Client: The target is a PIN family toxin component of a toxin-antitoxin system from Verrucomicrobiota.

Target sequence: MIPVVVDCNVVMAACGWRSEPYFCLVAMARRQVRAFITERIEEECRRVARRMEADRIFTRSPWPMLNWYLAACDRVQASPVGKRRSRDASDDEYLACALAAKADLVVSRDPDLLALEKPFGISIVTPRQLLSRLSFDG

Starting minibinder: DDRERLKRLSREDAEFFFLFFALMEAFEDSDEEAERSIKRRIYEFLGGDEELFEAFLEFFYEMQQP

Co-folded model of the target and the binder:
Amino acid sequence: MIPVVVDCNVVMAACGWRSEPYFCLVAMARRQVRAFITERIEEECRRVARRMEADRIFTRSPWPMLNWYLAACDRVQASPVGKRRSRDASDDEYLACALAAKADLVVSRDPDLLALEKPFGISIVTPRQLLSRLSFDG
Amino acid sequence: DDRERLKRLSREDAEFFFLFFALMEAFEDSDEEAERSIKRRIYEFLGGDEELFEAFLEFFYEMQQP
């Protein structure tokens, strides 16, 4: 199983639509990837899901998939990374989570994260790039 | 206790872990035939234990809510 940290917005896309983010979670259900979270990431996921639901962005309830995802994740406690590595503080939390979990991959669509060049030796990949790695390895 | 046992089983058994996901998908799609088939598979996985199966159903349906 490949250890990963998944950006909240990738999780939200997986909850709402059967696209590449969704298939990353199917890979998780098939135990091809092992996703890690912190308490802060979980709180953010729940907050964003509530906001997107209130804004009627989802065509179906996000809660079955989100609750499954959060229950299936392994939890770690992460220390703050030193200097800020992204303009968004929540992006730094994904890096901190990856360090604590010893995960070499963060799955994200965020251009600010993707623009970083292997921060702390961690690769930032899109959902498509993750799926390509699984197909090549599998 | 049953809740914790079910959580442990889902993490330790790859088939049960995937069956939970498959049931969620069948439920979201309103696929009644798939739901029935997957529930039967889960019941059999749980050894035909009626009390444990009912605990599973309570846990499953609770997870479909906010």

Consultant: All structures and outcomes here are computed, and none is a laboratory measurement.

Client: The first mutant is Met24Lys, Glu25Gln, Gln64Val and Pro66Leu. Binder Met24 lies against target Pro64, Met65 and Trp68, and Glu25 engages target Arg18 and Tyr22. Binder Gln64 and Pro66 touch target Pro64 and Trp63, respectively. Any binding penalty?

Consultant: Yes, a large predicted penalty, so the starting design stays. No reliable complex emerges. Putting a charged lysine on a hydrophobic patch is one plausible cause.

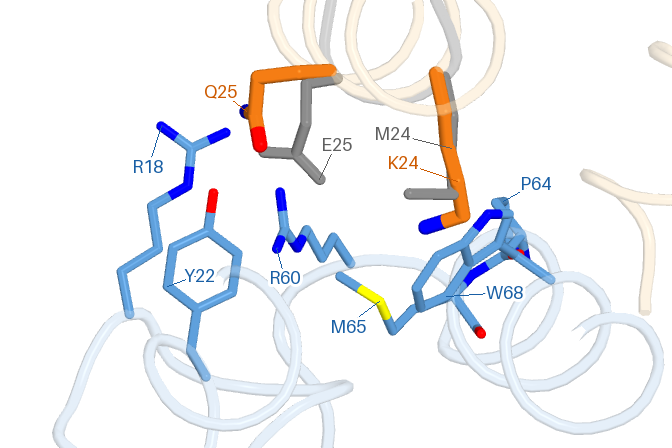
Glu25Gln and Met24Lys, overlaid on the earlier pose near target Arg18, Tyr22, Pro64 and Trp68, with old side chains gray, new ones orange and target residues blue. Dashes in these pictures mark polar contacts in a single prediction; the text goes by what most predictions agree on, which may be fewer bonds.

Client: Next come Asp13Asn, Phe17Gln, Phe21Tyr and Glu28Asp. Phe17 and Phe21 share target Ala29 and Trp68, Asp13 grazes target Arg31, and Glu28 meets target Pro64. Which binds more tightly, this mutant or the running best?

Consultant: The running best, by a wide predicted margin. The mutant's placement is uncertain, but tyrosine's hydroxyl may be poorly accommodated on that nonpolar surface.

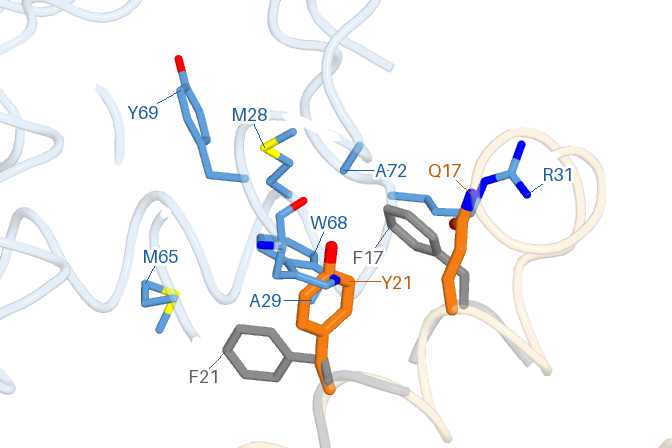
Phe21Tyr and Phe17Gln, overlaid on the earlier pose near target Ala29, Arg31, Met65 and Trp68.

Client: Phe20 rests on target Trp68, while Phe59 has no lasting target contact. Are Phe20Met and Phe59Leu together favourable or unfavourable?

Consultant: Favourable in the prediction, making this the running best. Met20 only brushes target Trp68, binder Met24 loses that contact, and Leu59 stays off the target. The contacts don't explain the gain.

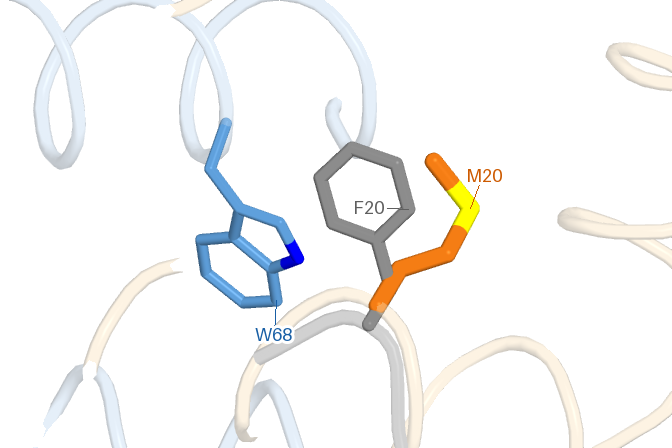
Phe20Met beside target Trp68.

Client: Now Phe27Ala, Glu28Gln, Phe56Ala and Tyr61Arg. Phe27 and Glu28 touch target Pro64, and the other two make no regular contact. Is this a tighter or looser binder than the running best?

Consultant: Tighter, as modelled, and all four mutations carry forward. Ala27 leaves the target, while Gln28 hydrogen-bonds to the backbone of target Cys15 and Ser61 and leans on Arg60. Binder Phe21 also reaches target Tyr22 and Leu25. An amide can donate hydrogen bonds where a carboxylate cannot, which may help, though the credit belongs to the group.

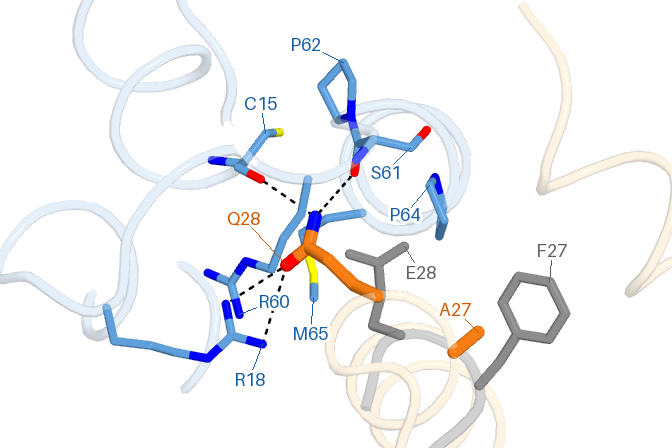
Glu28Gln and Phe27Ala near target Cys15, Arg60, Ser61 and Pro64.

Client: Arg11 forms a salt bridge with target Asp74 and hydrogen bonds with Arg31, Ala71 and Cys73. Binder Glu12 and Ala14 skim target Arg31. Briefly, what should Arg11Phe, Glu12Asp and Ala14Asp do?

Consultant: They are expected to diminish binding sharply and are dropped. No trustworthy pose results. Phenylalanine cannot pair with an acid or donate side-chain hydrogen bonds, so losing the arginine is a likely contributor.

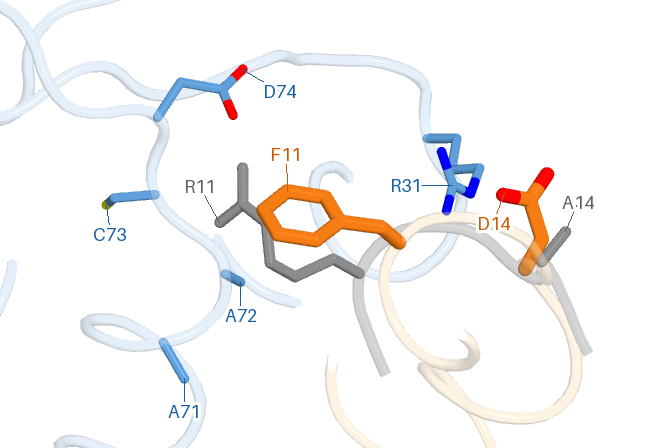
Arg11Phe and Ala14Asp, overlaid on the earlier pose near target Arg31, Ala71, Cys73 and Asp74.

Client: Consider Ser10Val, Phe17Ser and Phe18Glu. Ser10 has no stable contact, Phe17 covers target Ala29, Arg31, Trp68 and Ala72, and Phe18 touches target Ala29 and Arg30. Does binding drop?

Consultant: No, predicted binding climbs, and this becomes the running best. Val10 settles on target Ala71 and Ala72, Ser17 makes a backbone-mediated hydrogen bond with target Trp68, and Glu18 keeps its predecessor's partners. Binder Ala14 now meets target Arg31. Shedding bulk may let the helices seat better, but no mutation is isolated.

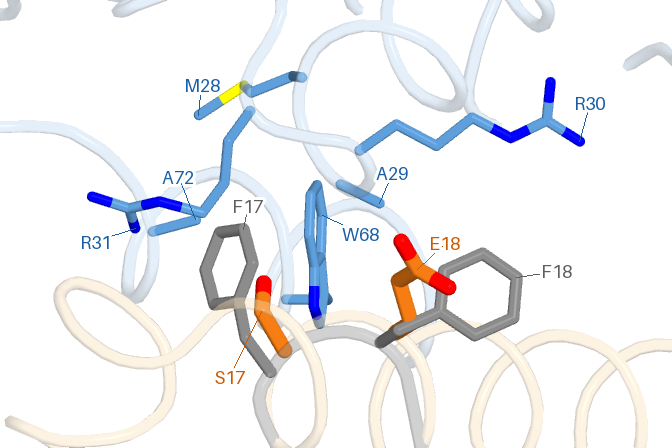
Phe17Ser and Phe18Glu near target Ala29, Arg30, Arg31 and Trp68.

Client: Glu18 sits on target Ala29 and Arg30. Glu25 hydrogen-bonds to target Tyr22 and touches Met65. Do Glu18Tyr and Glu25Leu carry a penalty?

Consultant: None is predicted, and no bonus either, so the running best stands. Tyr18 keeps target Ala29, and Leu25 lies against target Tyr22 and Met65. Neither acid appears essential.

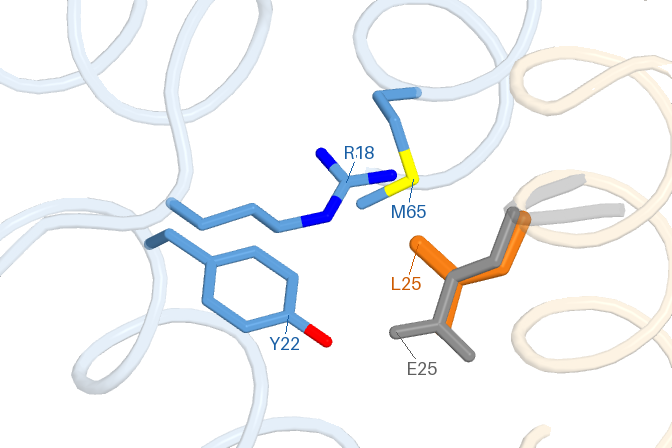
Glu25Leu near target Arg18, Tyr22 and Met65.

Client: Ser17 hydrogen-bonds with target Trp68, and Met24 contacts target Pro64. Between the running best and a Ser17Thr, Met24Glu mutant, which holds the target more tightly?

Consultant: The running best, and the computed gap is large. Thr17 touches target Ala29 and Trp68, Glu24 stays on target Pro64, and binder Val10 loses target Ala71 and Ala72. A carboxylate beside proline's nonpolar ring may be costly, although threonine could also contribute.

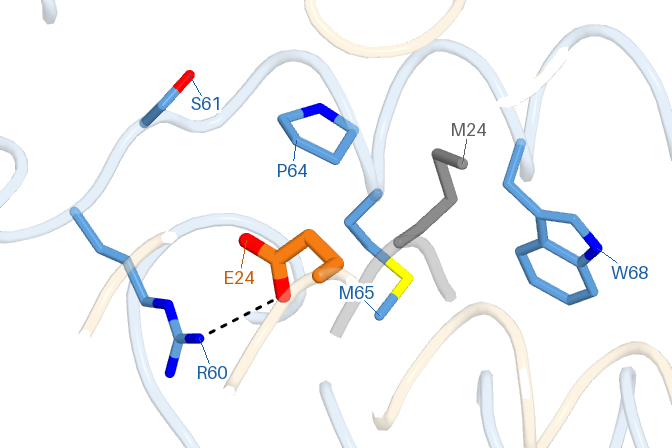
Met24Glu near target Pro64, Met65 and Trp68.

Client: How about Asp13Asn, Ser17Arg, Ala22Leu and Met24Ala? Asp13 grazes target Arg31, binder Ala22 has no lasting contact, and Ser17 and Met24 meet target Trp68 and Pro64, respectively. Favourable or unfavourable?

Consultant: Neither; the prediction looks neutral, and nothing is adopted. Arg17 keeps the hydrogen bond and lies along target Ala29 and Trp68, despite the like charge of nearby Arg31. Ala24 still reaches target Pro64, while Asn13 and Leu22 stay clear. Position 17 evidently need not be small, and a small nonpolar residue may suffice at 24.

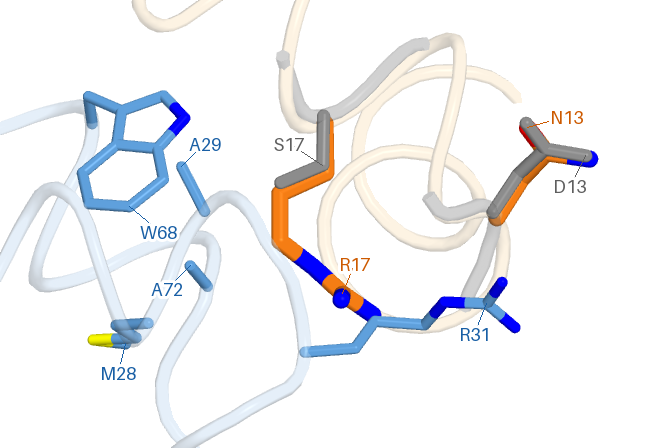
Ser17Arg and Asp13Asn near target Ala29, Arg31 and Trp68.

Client: Phe21 nestles among target Tyr22, Leu25, Val26, Ala29, Met65 and Trp68. Binder Gln64 only skims target Ser61, Trp63, Pro64 and Asn67. With Phe21Asn and Gln64Ser, is binding tighter or looser?

Consultant: Much looser in the model, so the running best remains. Asn21 loses target Tyr22, Leu25 and Val26, and Ser64 stays marginal. A short polar amide probably cannot replace a ring in this hydrophobic hollow.

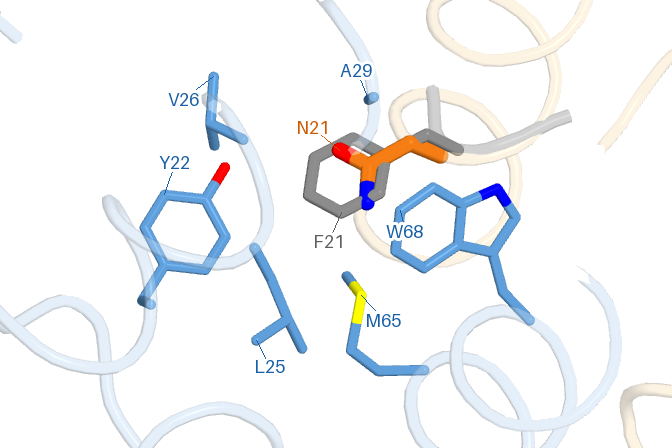
Phe21Asn among target Tyr22, Leu25, Val26, Ala29, Met65 and Trp68.

Client: Glu25 meets target Tyr22 and Met65, and Gln64 lightly touches the area around target Trp63. In short, what is the effect of Glu25Ala with Gln64Glu?

Consultant: They are expected to have little effect and are not kept. Ala25 gives up those contacts for a backbone hydrogen bond with target Arg18, while Glu64 remains peripheral. The Glu25 side chain again seems dispensable.

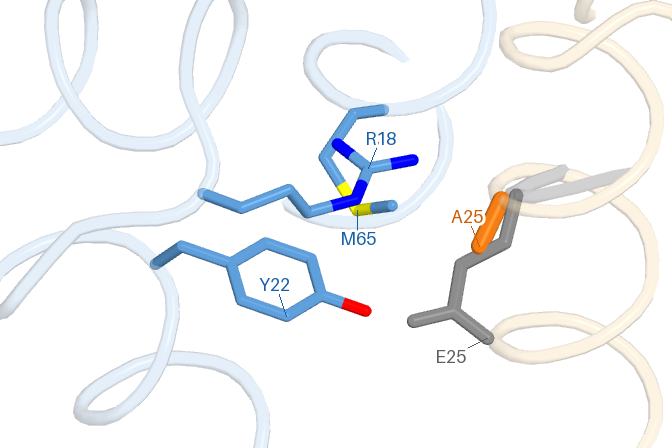
Glu25Ala near target Arg18, Tyr22 and Met65.

Client: Take Val10Phe, Met63Thr and Gln65Phe. Val10 covers target Ala71 and Ala72, and Met63 rests on target Asn67 and Trp68. Met63 and Gln65 both make backbone hydrogen bonds with that asparagine. Does binding fall?

Consultant: Yes, it falls steeply in the prediction, and the mutant is set aside. Phe10 adds target Trp68, but Thr63 touches only target Ala71, and Phe65 has no steady partner. Losing the hold on target Asn67 may matter, or the larger ring at 10 may shift the binder.

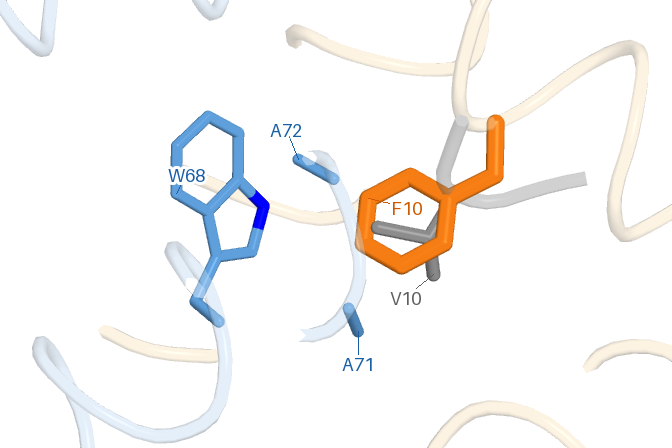
Val10Phe beside target Trp68, Ala71 and Ala72.

Client: Met24 touches target Pro64, Glu25 meets target Tyr22 and Met65, and Asp29 forms salt bridges with target Arg18 and Arg60. Is there a penalty for Met24Ile, Glu25Trp and Asp29Tyr?

Consultant: Yes, a heavy predicted one, so none is retained. Ile24 adds target Trp68 and Trp25 stacks against target Arg18, but Tyr29 merely touches target Arg60. Binder Gln28 also loses its bonds to target Cys15 and Arg18. Extra packing probably fails to repay the lost polar network.

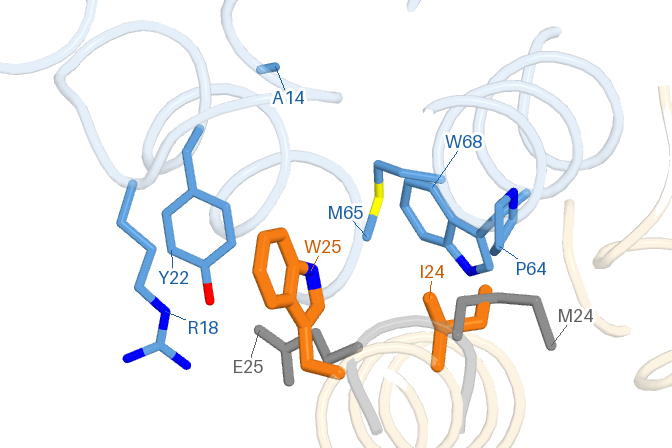
Glu25Trp and Met24Ile near target Arg18, Tyr22, Pro64 and Trp68.

Client: Now Asp13Val, Met63Gln and Pro66Trp. Asp13 brushes target Arg31, Met63 engages target Asn67 and Trp68, and Pro66 sits on target Trp63. Does the mutant or the running best bind more tightly?

Consultant: The running best is predicted to be far tighter. Val13 and Trp66 keep the same partners, while Gln63 holds target Asn67 but loses Trp68. As with threonine, a polar residue at 63 may suit that aromatic neighbour poorly.

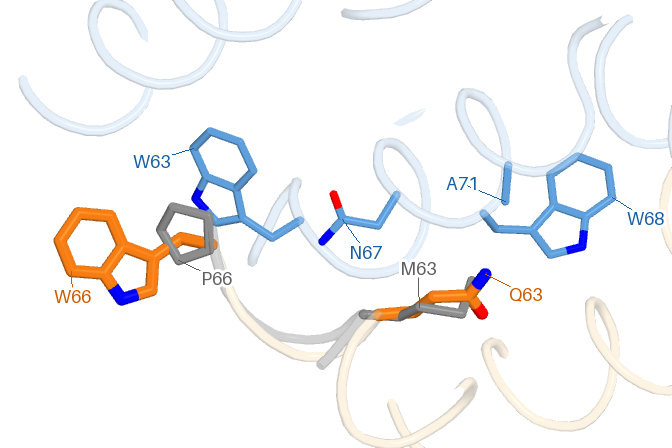
Met63Gln and Pro66Trp near target Trp63, Asn67 and Trp68.

Client: Binder Ala14, Ser17 and Met24 contact target Arg31, Trp68 and Pro64, respectively. Is the combination Ala14Tyr, Ser17Phe and Met24Asn favourable or unfavourable?

Consultant: Strongly unfavourable, as computed, and it goes no further. Tyr14 reaches target Val26, Ala29 and Arg30, Phe17 covers target Ala29 and Trp68, and Asn24 stays on target Pro64. Binder Val10 loses target Ala71 and Ala72, suggesting that the rings displace the first helix. Polarity at 24 may add to the cost.

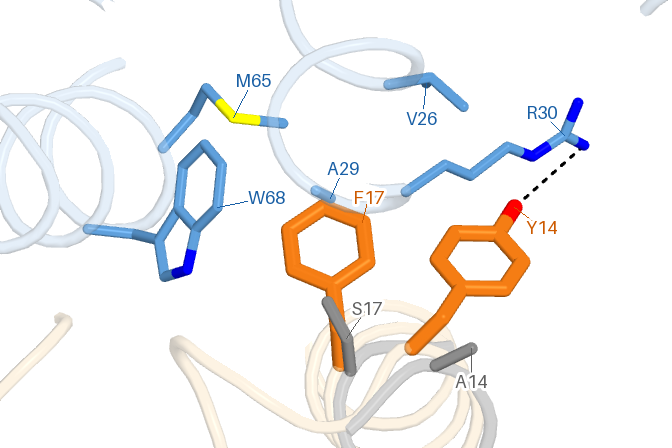
Ala14Tyr and Ser17Phe near target Val26, Ala29, Arg30 and Trp68, with the old binder overlaid on the new pose.

Client: Arg11 pairs with target Asp74, touches Ala72 and has a backbone hydrogen bond with Arg31. Gln64 is still a glancing contact near target Trp63. Do Arg11Ile and Gln64Ala make a tighter or looser binder?

Consultant: Looser, by prediction, so the running best holds. Ile11 preserves the contacts with target Arg31 and Ala72 but loses Asp74, while Ala64 hardly engages. The missing salt bridge is the likeliest reason, consistent with the Arg11Phe mutant.

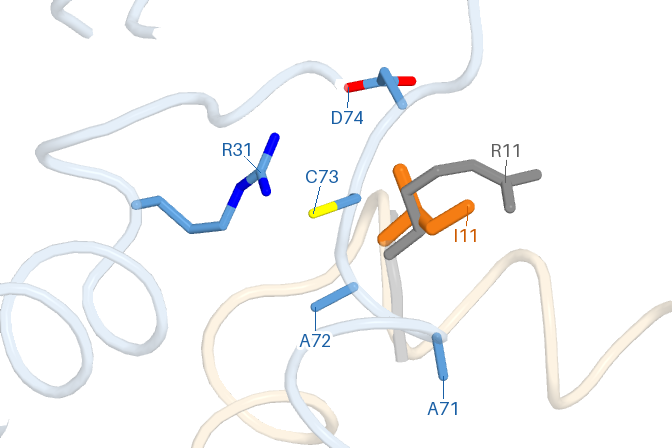
Arg11Ile near target Arg31, Ala72 and Asp74.

Client: Lys7 grazes target Ala71, Glu18 lies on target Ala29 and Arg30, and Gln65 has a backbone bond with target Asn67. What is the short answer for Lys7Leu, Glu18Met and Gln65Met?

Consultant: No real effect on binding is expected, and they are left out. Each replacement keeps the same contacts. Glancing, packing and backbone interactions like these probably depend little on charge or polarity.

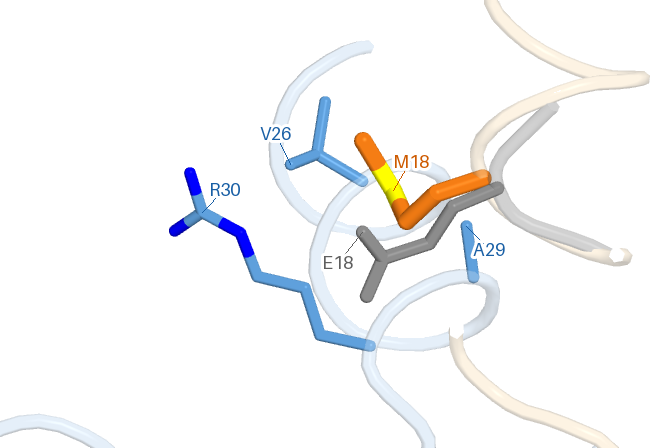
Glu18Met near target Val26, Ala29 and Arg30.

Client: Here are Asp13Ser, Met20Ser, Gln28Glu and Met63Phe. Asp13 and Met20 skim target Arg31 and Trp68, respectively. Gln28 bonds to target Cys15, Arg18 and Ser61, and Met63 engages target Asn67 and Trp68. Does binding drop?

Consultant: No, predicted binding holds steady, leaving the running best in place. Ser13 disengages, Ser20 hydrogen-bonds to target Trp68, and Glu28 trades its hydrogen bonds for contact with target Pro64 and Met65. Phe63 keeps methionine's partners and adds target Ala71. Gains may offset losses, but Gln28 is apparently not indispensable.

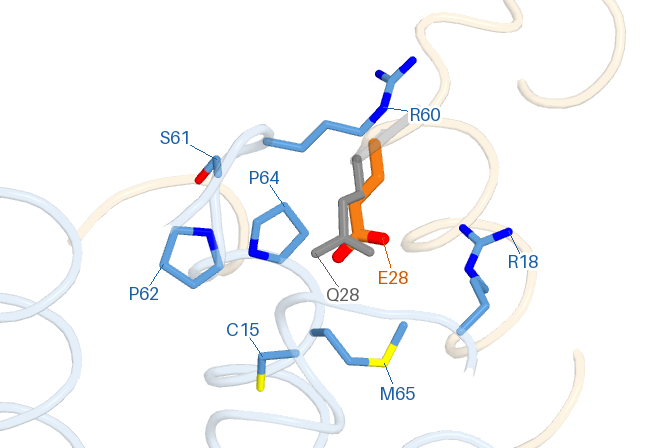
Gln28Glu near target Cys15, Arg18, Ser61, Pro64 and Met65.

Client: Ala14 touches target Arg31, Phe21 fills the hydrophobic hollow, Met24 meets target Pro64, and Gln28 bonds to target Cys15, Arg18 and Ser61. Any penalty from Ala14Trp, Phe21Ile, Met24Trp and Gln28Met?

Consultant: Yes, a large one in the model. Trp14 adds target Arg30 and Trp24 adds target Tyr22 and Met65, but Ile21 retains only target Trp68, and Met28 only target Arg60. Binder Val10 loses both target alanines. The tryptophans may prop the binder away while isoleucine underfills the hollow.

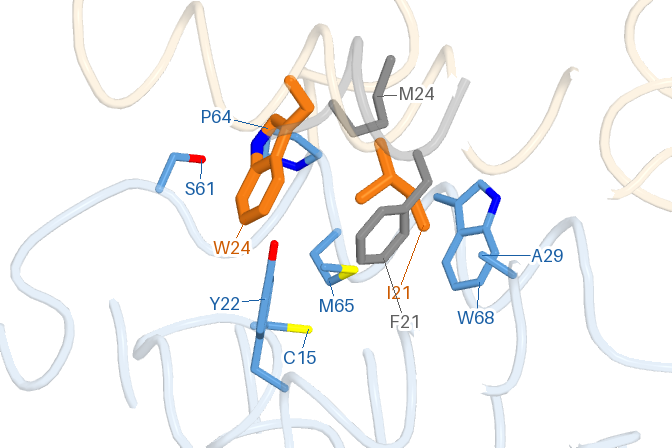
Phe21Ile and Met24Trp near target Tyr22, Ala29, Pro64, Met65 and Trp68.

Client: Which design is best overall?

Consultant: The one carrying Ser10Val, Phe17Ser, Phe18Glu, Phe20Met, Phe27Ala, Glu28Gln, Phe56Ala, Phe59Leu and Tyr61Arg. It is predicted to bind far better than the start, with a confidently modelled interface.

Final sequence: DDRERLKRLVREDAEFSELMFALMEAAQDSDEEAERSIKRRIYEFLGGDEELFEAALELFREMQQP

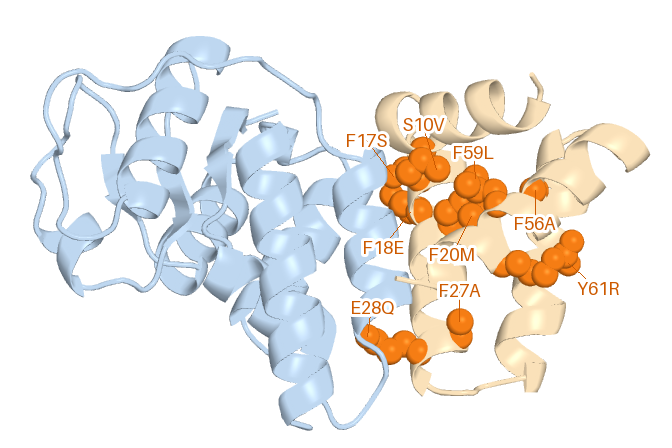
The whole final complex, with the target pale blue, the binder pale orange and side chains that differ from the start as orange spheres.

Client: What does this target want from a binder?

Consultant: Since every mutant combines changes, the lessons for individual positions are inferences. At the centre, the predictions favor binder Phe21 in the hollow lined by target Tyr22, Leu25, Val26, Ala29, Met65 and Trp68. Around it, they favor valine at 10 against target Ala71 and Ala72, alanine at 14 beside target Arg31, and methionine or alanine at 24 on target Pro64. Binder position 63 suits methionine or phenylalanine against target Asn67 and Trp68, with Pro66 resting on target Trp63.

At the edges, they favor complementary charges: binder Arg11 for target Asp74, and binder Asp29 for target Arg18 and Arg60. Gln28 and Ser17 supply hydrogen bonds, though both can be replaced in some combinations. Binder positions 13 and 18 look tolerant, and 25 accepts leucine or alanine.

The predictions argue against replacing Phe21 or Arg11, placing large rings at 14, or putting polar side chains at 24 or 63. They favor a close fit over added hydrophobic bulk, as every improving mutant removes phenylalanine from other positions while keeping the central one.